# Mutating an antibody Fv against a biotin carboxyl carrier protein

Near the C-terminus of the biotin carboxyl carrier protein of acetyl-CoA carboxylase from an Erysipelotrichia bacterium, a glutamate sits in a loop crowded with charges. That protein is our target, and the starting antibody Fv reaches the glutamate with both of its chains, VH and VL. All structures and binding effects here are computed, and none is measured.

Target sequence: MKIYKIKVNGKYYEVEVSAVDEVVAEIKAETKKVENVVSQGDNVILAPIAGKVLEVKVNVGDMVKKGQTVAIIEAMKLENEIQSAFAGQVSAINIKKGDDVKNKDELIVLK

Starting Fv: VH: EVQLQQSGAELVRPGALVKLSCKASGFSITRYGFHWVKQRPEQGLEWIGWIVPDTGNTIYDPRFRGKASITADTSSNTAYLQLSSLTSEDAAVYYCATGKLARARTMEYWGQGTTLTVSA VL: DIQMTQSPSSLFASLGGKVTITCKASQDVQIFFAWFQHKPGKGPRLLIHYTDTLQPGIPSRFSGSGSGRDYSFSISNLEPEDIATYYCLQFYSGGTFGGGTKLEIK

Predicted starting complex, target first:
């Protein structure tokens, strides 16, 4: 007997499950468990310059287009828009507003 | 200053369980990632796995799944490695390593190591 | 599962000389590659990360390069303090250390 903790509309429920089967569902693929902590060969958006994070414009699970601005970094009093070189789904965000980042820091990871 | 203090040497029996600790000072672990690394004589370094304390998410090298369990307690600022069903192959020096989340995969800071001995 | 081949397993070199250590990954690891120095009784020390970026405080006589599957690490102007074992690490997927290179200086 297994008890699952499931989040629905921002609220957690504990659910007893009697059977679990593999079901291929396009929309539900993004809800699979998250055991990975960092990129596993995924596309990583790196900081192009050292600076302070002013804004993170995406959340985990968001779909990102190539060229989309995903964060803003202040360097030498200038706001730098950080654009994704990849299309994909956000799997991890390693920064938040107020963080100091260095050149090549791993900001956002896409699948 | 980032400092990692690992727990003292352990002597355990085969089949037992042990929990090693890595206490951080000079920073909060909530904004860092933590690794555990095994070193046996003549075997070099083996990466065991990683945890992000803020989320609790873990990744393990396949060779250590079922052997290792990595946890963290943000209130005590400590990361842990639990090893189960100990055998002589588990006798080693174990290191913890950490870095800021955006650079944590590079293992910037290391503890002094904990020696684990498994007696027959 | 990424395998790592580090060469050579041991080196002898002269003070003031130069050595090069190589690692080959079983697949493309892009820039996610690092080099460590390890001395007995201490934890490993990060020297180079993201293939060629020198860690703060590490002398410029240490260098790294590479791409794809093939990575190199060099130490020039060898000093007695460089006697150590050196390891490469891929961190593109999980982590895999190379087998290590013991450096002796005569």

Numbering runs sequentially along each chain. Antibody residues carry a VH or VL label, and unlabelled residues belong to the target.

The glutamate is E106, and its neighbours include K102, K104 and D105. The site also takes in N94, K96 and D99, along with the stretch around G41 and V44. Each mutant is compared with the working design, the best one found up to that point.

## VH L101V

VH L101, in CDR-H3, rests against N94. Which is predicted to bind more strongly, the valine mutant or the starting design?

Prediction: The starting design, by a wide margin.

The mutant cannot be placed reliably on the target. Valine is shorter than leucine and branches closer to the backbone, so it may fall short of N94 or distort the loop.

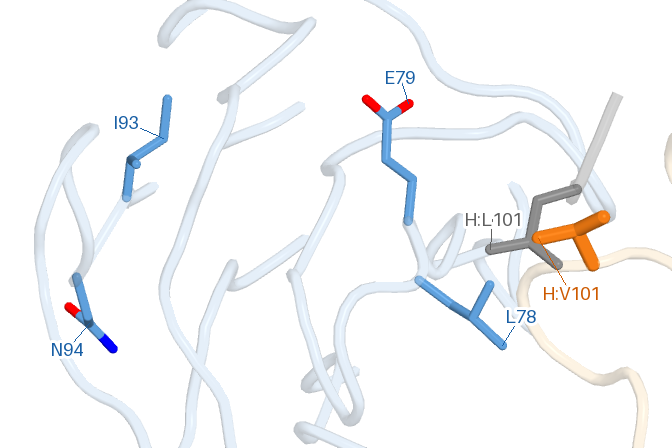
VH L101V beside L78, E79, I93 and N94, with the old side chain gray, the new one orange and target residues blue. Here and below, any dashes link polar atoms that lie close in one sampled model; the text counts only contacts that most of the models share.

## VL F91W

VL F91, in CDR-L3, only grazes E106. Does tryptophan strengthen the modelled binding?

Prediction: No, binding stays about the same.

Tryptophan's ring NH can donate a hydrogen bond, and VL W91 makes one to E106. The pose shifts, bringing VL I31 against L46 and adding hydrogen bonds from VL Y50 to the K104 backbone and from VL S93 to S39. These additions bring no clear benefit, and phenylalanine stays.

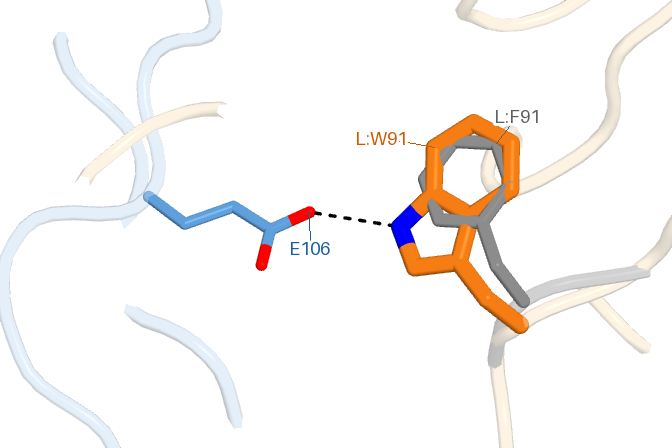
VL F91W near E106, with the old binder laid onto the new pose.

## VL Q55A

VL Q55, in CDR-L2, has no consistent contact with the target. Is alanine expected to increase affinity?

Prediction: Yes, an increase is expected.

Alanine makes no consistent contact either, so the contacts do not explain the gain. An indirect effect on the loop is possible. VL Q55A enters the working design.

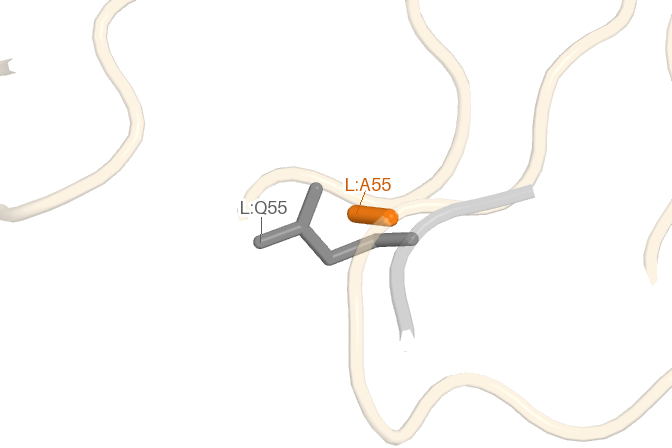
VL Q55A, with no target residue close enough to be drawn.

## VL Y50L

VL Y50, in CDR-L2, lies against K104 and E106 and hydrogen-bonds to the glutamate. Is the leucine mutant predicted to be better, worse or tied?

Prediction: Far worse.

No dependable pose emerges. Leucine offers greasy bulk without a hydrogen-bond donor, which probably makes it a poor neighbour for a carboxylate. Tyrosine stays.

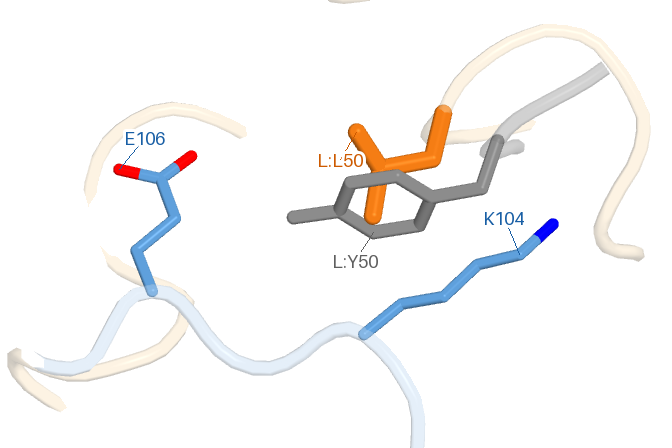
VL Y50L beside K104 and E106.

## VH R31K, G33K and E108D

VH R31, in CDR-H1, forms a salt bridge with D99, hydrogen-bonds to the N94 backbone and leans on K96 despite their like charges. VH G33 and VH E108 have no regular target contacts. Is the combined effect on predicted affinity enhancing, neutral or detrimental?

Prediction: Strongly detrimental.

The model cannot settle on a complex, and the mutant is dropped. Lysine may fail to span the partners of arginine's broad guanidinium group, or a long side chain may not fit where glycine was. The three mutations cannot be judged separately.

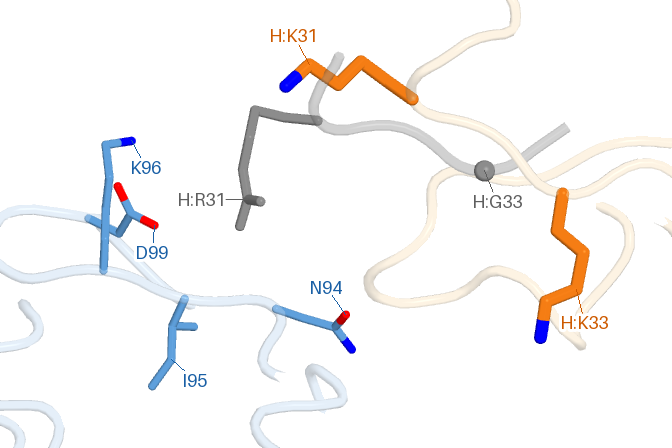
VH R31K and G33K near N94, I95, K96 and D99.

## VH I59E with VL D52E and Y92P

VH I59 touches V38, VL D52 forms a salt bridge with K104, and VL Y92 lies against G41. Is this mutant or the working design predicted to bind more strongly?

Prediction: The working design, by a long way.

The mutant's placement is uncertain. It puts a charge at a hydrophobic contact, lengthens a salt-bridging side chain and constrains CDR-L3 with proline. Any of these could be responsible, and none is kept.

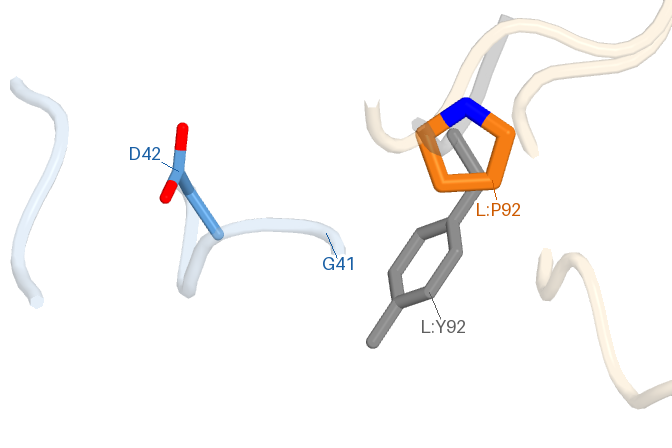
VL Y92P near G41 and D42, with the mutant laid onto the earlier design's pose.

## VH N57R

VH N57, in CDR-H2, makes no lasting contact with the target. Does arginine strengthen the predicted binding?

Prediction: No, it is about unchanged.

VH R57 brushes D42 without forming a salt bridge. Meanwhile VH W47 loses V38, and VH T58 and Y60 lose their backbone hydrogen bonds with N36, apparently at little net cost. Asparagine stays.

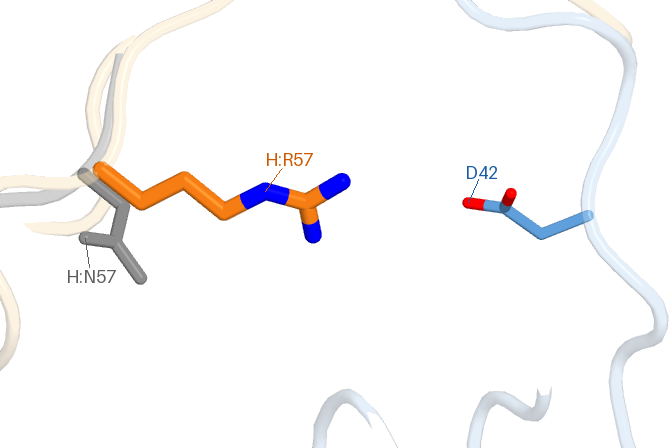
VH N57R near D42.

## VH R31Y with VL Y92G and S93K

VH R31 engages N94, K96 and D99. In CDR-L3, VL Y92 meets G41 and VL S93 hydrogen-bonds to the S39 backbone. Are these replacements expected to raise affinity?

Prediction: No, a decrease is expected.

The pose moves, leaving VH Y31 just skimming K96, and VL G92 and K93 just skimming Q40. Contacts from VH W47, T58 and Y60 to V38 and N36 also go. Losing the D99 salt bridge plausibly contributes, though the blame cannot be divided. The working design is unchanged.

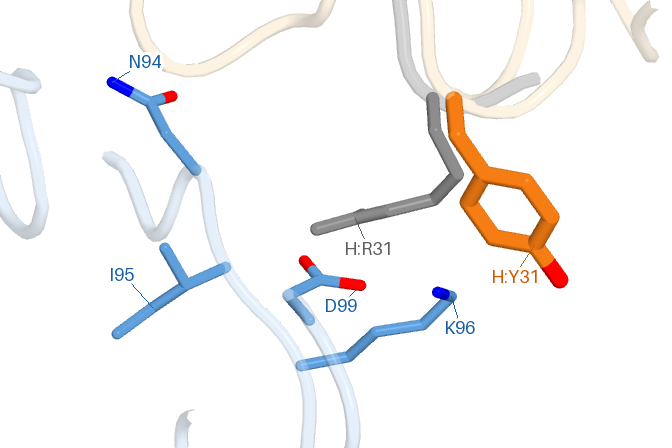
VH R31Y near N94, I95, K96 and D99.

## VH I59T and A102V with VL Y92R

VH I59 contacts V38, and VL Y92 contacts G41. VH A102, in CDR-H3, sits against D105 and shares a backbone hydrogen bond with E106. Is the predicted result better, worse or a tie?

Prediction: Better.

VH V102 keeps alanine's contacts and also reaches N94. VH T59 touches both N36 and V38, and VL R92 still lies against G41. VH N57 and T58 gain hydrogen bonds to the V34 backbone, while VL S93 loses its bond to S39.

A snugger fit in CDR-H2 and CDR-H3 may account for the gain, but no single mutation can claim it. All three join the working design.

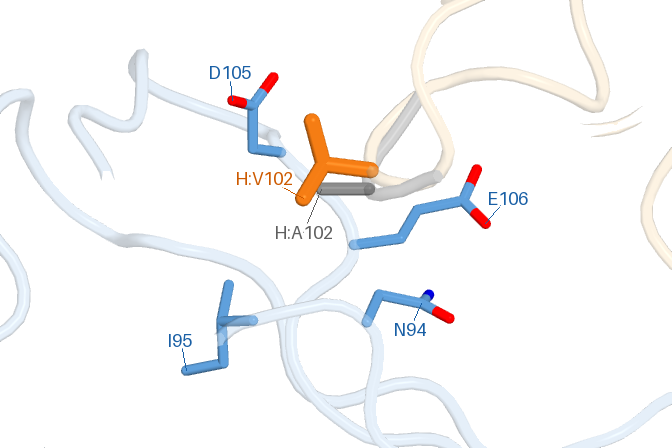
VH A102V among N94, I95, D105 and E106.

## VH N57F

VH N57 now rests on V34 and hydrogen-bonds to its backbone. Is phenylalanine predicted to be enhancing, neutral or detrimental?

Prediction: Detrimental.

VH F57 finds no stable contact. VH T58 loses its backbone bonds with V34 and N36, and VH T59 lets go of N36. Unlike asparagine or the arginine tried earlier, phenylalanine has no polar group, which may suit this spot poorly. Asparagine remains.

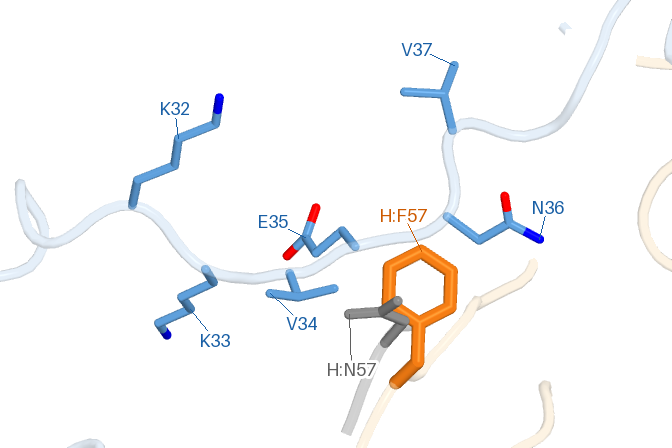
VH N57F beside the target stretch from K32 to V37.

## VH T59S with VL T53Q and G94I

VH T59 touches N36 and V38, VL T53 hydrogen-bonds to K104, and VL G94 lightly contacts V38. Which is predicted to bind more strongly, this mutant or the working design?

Prediction: The working design, by far.

In a shifted pose, VH S59 and VL I94 have no firm contacts, and VL Q53 only grazes K104. VH R105 gains a salt bridge with D42, but VH W47, N57 and T58 lose contacts with V38, V34 and N36. Several small fits seem to fail together, and the set is discarded.

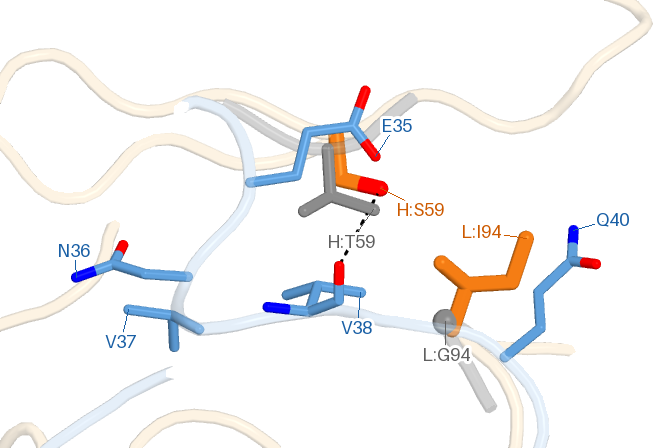
VH T59S and VL G94I near E35, N36, V37, V38 and Q40.

## VH R103Y

VH R103, in CDR-H3, forms a salt bridge with D105 while sitting close to the positive K102. Does tyrosine strengthen the computed binding?

Prediction: No, binding gets much weaker.

VH Y103 hardly reaches D105, and VL Y50 no longer lies against K104. New links to D42, from VH R105 and the VL R92 backbone, do not compensate. The D105 salt bridge appears to be worth more than any relief from repulsion by K102, so arginine stays.

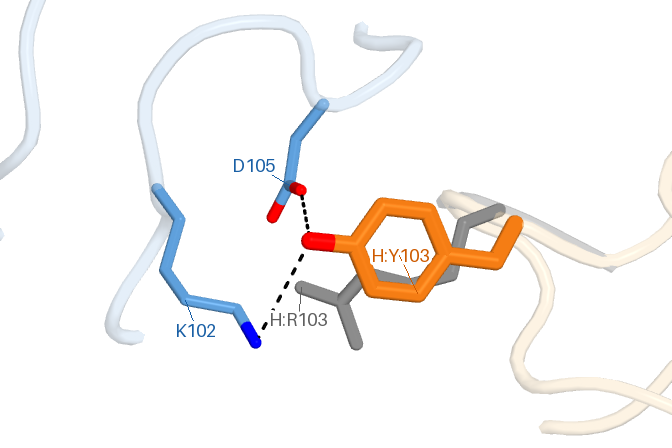
VH R103Y beside K102 and D105.

## VL Y50K

VL Y50 still lies along K104 and E106, donating a hydrogen bond to the latter. Is lysine expected to increase affinity?

Prediction: No, little change is expected.

VL K50 forms a salt bridge with E106 and hydrogen-bonds to the K104 backbone. As the pose adjusts, VH R103 settles against D105 and VH R105 pairs with D42, while VH W47 and N57 lose V38 and V34. Lysine seems able to serve E106 where leucine cannot, but with no advantage, tyrosine is retained.

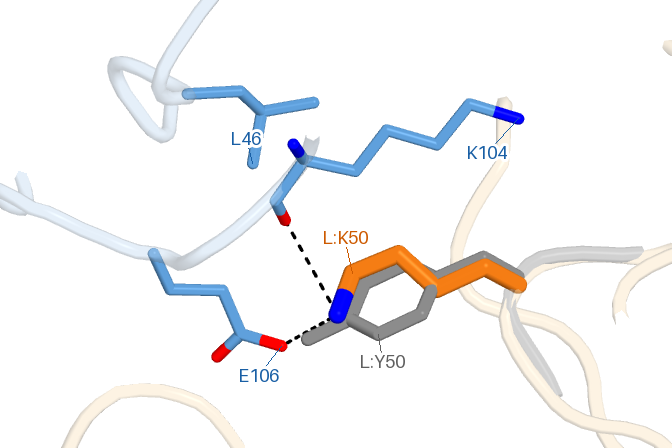
VL Y50K near L46, K104 and E106, with the old binder laid onto the new pose.

## VL G95S

VL G95, in CDR-L3, makes no regular contact with the target. Is serine predicted to be better, worse or tied?

Prediction: Better.

Serine has no regular contact either. Nearby, VL R92 gains a hydrogen bond to the G41 backbone, while VH N57 and T58 lose their hold on V34. Replacing a flexible glycine may steady CDR-L3 in a useful shape. VL G95S is carried forward.

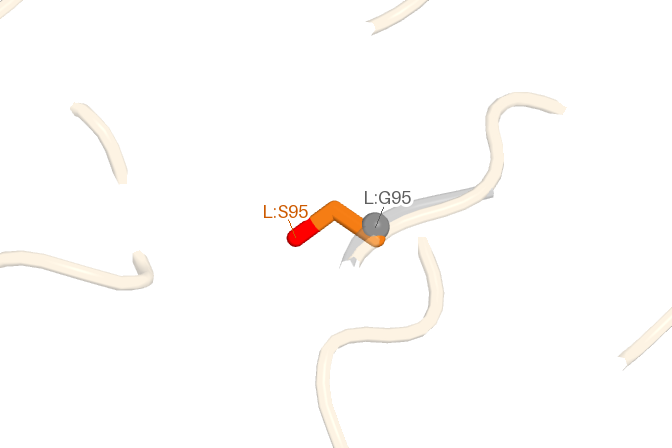
VL G95S, with the old binder laid onto the new pose and no target residue close enough to be drawn.

## VH V102A and R105P with VL Y50L

All three original residues meet E106: VH V102 through its backbone, VH R105 through a salt bridge and VL Y50 through a hydrogen bond. VH V102 also touches N94 and D105, and VL Y50 touches K104. Is the predicted effect enhancing, neutral or detrimental?

Prediction: Severely detrimental.

No reliable complex is found, probably because E106 loses its side-chain partners. VL Y50L did similar damage alone, so this says little about the VH mutations. None is kept.

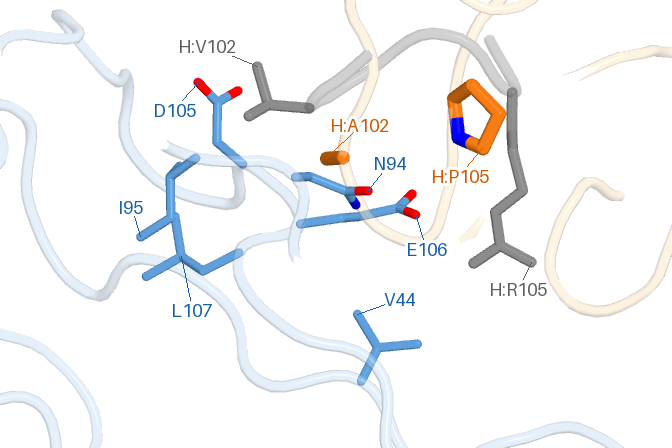
VH V102A and R105P near V44, N94, I95, D105, E106 and L107, with the mutant laid onto the earlier design's pose.

## VL R92I

VL R92 lies against G41 and hydrogen-bonds to the backbone of G41 and D42. Which is predicted to bind more strongly, the isoleucine mutant or the working design?

Prediction: The working design, by a large margin.

VL I92 keeps only a faint contact with G41. Exposed backbone offers polar groups that a long, hydrogen-bonding side chain can use, and isoleucine probably lacks both the reach and the chemistry. Arginine stays.

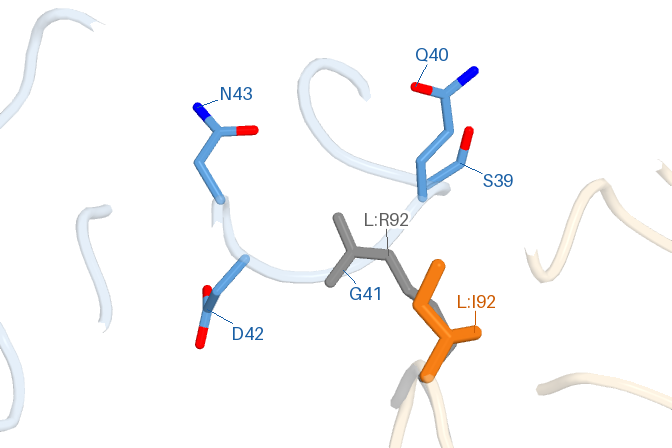
VL R92I beside S39, Q40, G41, D42 and N43.

## VL Y50R

VL Y50 contacts K104 and hydrogen-bonds to E106. Does arginine strengthen the modelled binding?

Prediction: No, it weakens binding sharply.

VL R50 lies against K104 but misses E106. VL D52 and T53 lose their bonds to K104, and VL R92 loses its bond to G41. Extra packing by VH V102 on E106 and VH R103 on D105 does not make up for this.

Positive charge alone is evidently not enough. Tyrosine and lysine both engage E106, whereas leucine and arginine do not, so a correctly placed donor seems to be what matters. The mutant is set aside.

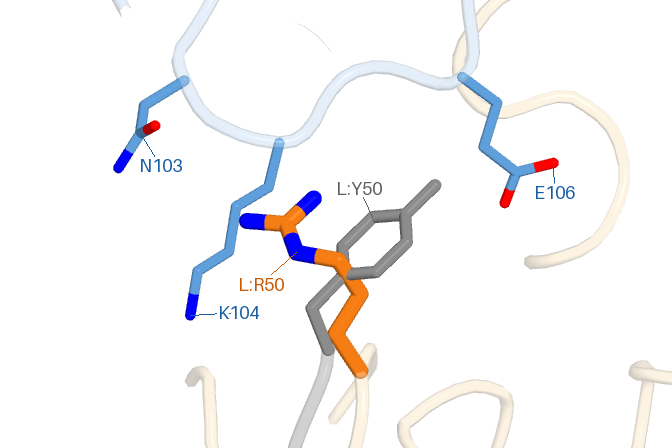
VL Y50R near N103, K104 and E106.

## The final design

The best design overall carries VH I59T and A102V with VL Q55A, Y92R and G95S. It is predicted to bind far more strongly than the starting Fv, and its interface is modelled with confidence.

Final Fv: VH: EVQLQQSGAELVRPGALVKLSCKASGFSITRYGFHWVKQRPEQGLEWIGWIVPDTGNTTYDPRFRGKASITADTSSNTAYLQLSSLTSEDAAVYYCATGKLVRARTMEYWGQGTTLTVSA VL: DIQMTQSPSSLFASLGGKVTITCKASQDVQIFFAWFQHKPGKGPRLLIHYTDTLAPGIPSRFSGSGSGRDYSFSISNLEPEDIATYYCLQFRSGSTFGGGTKLEIK

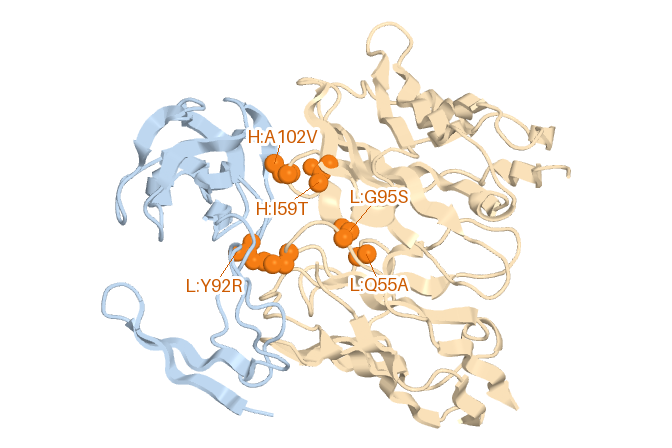
The whole final complex, with the target pale blue, the binder pale orange and the side chains that differ from the start as orange spheres.

## What this target wants

The predictions favor a binder that matches the charged loop from K102 to E106. E106 takes a backbone hydrogen bond from VH V102, a salt bridge from VH R105 and a donor at VL position 50, where tyrosine or lysine serves. D105 pairs with arginine at VH position 103, and K104 with the acidic VL D52 and polar VL T53.

On one flank, the models keep leucine at VH position 101 against N94 and arginine at VH position 31 for D99. On the other, hydrophobic VL I31 and F32 cover L46 and V44, and VL R92 bonds to the G41 and D42 backbone. Alanine at VL position 55 and serine at VL position 95 are favored without consistently touching the target. The CDR-H2 contacts around V34 to V38 come and go, and look less central.

The predictions argue against shortening VH L101, putting an aromatic residue in place of VH R103 or N57, using leucine or arginine at VL position 50, and swapping VL R92 for isoleucine. An added hydrogen bond or salt bridge does not guarantee a predicted gain, especially when established contacts are lost along the way.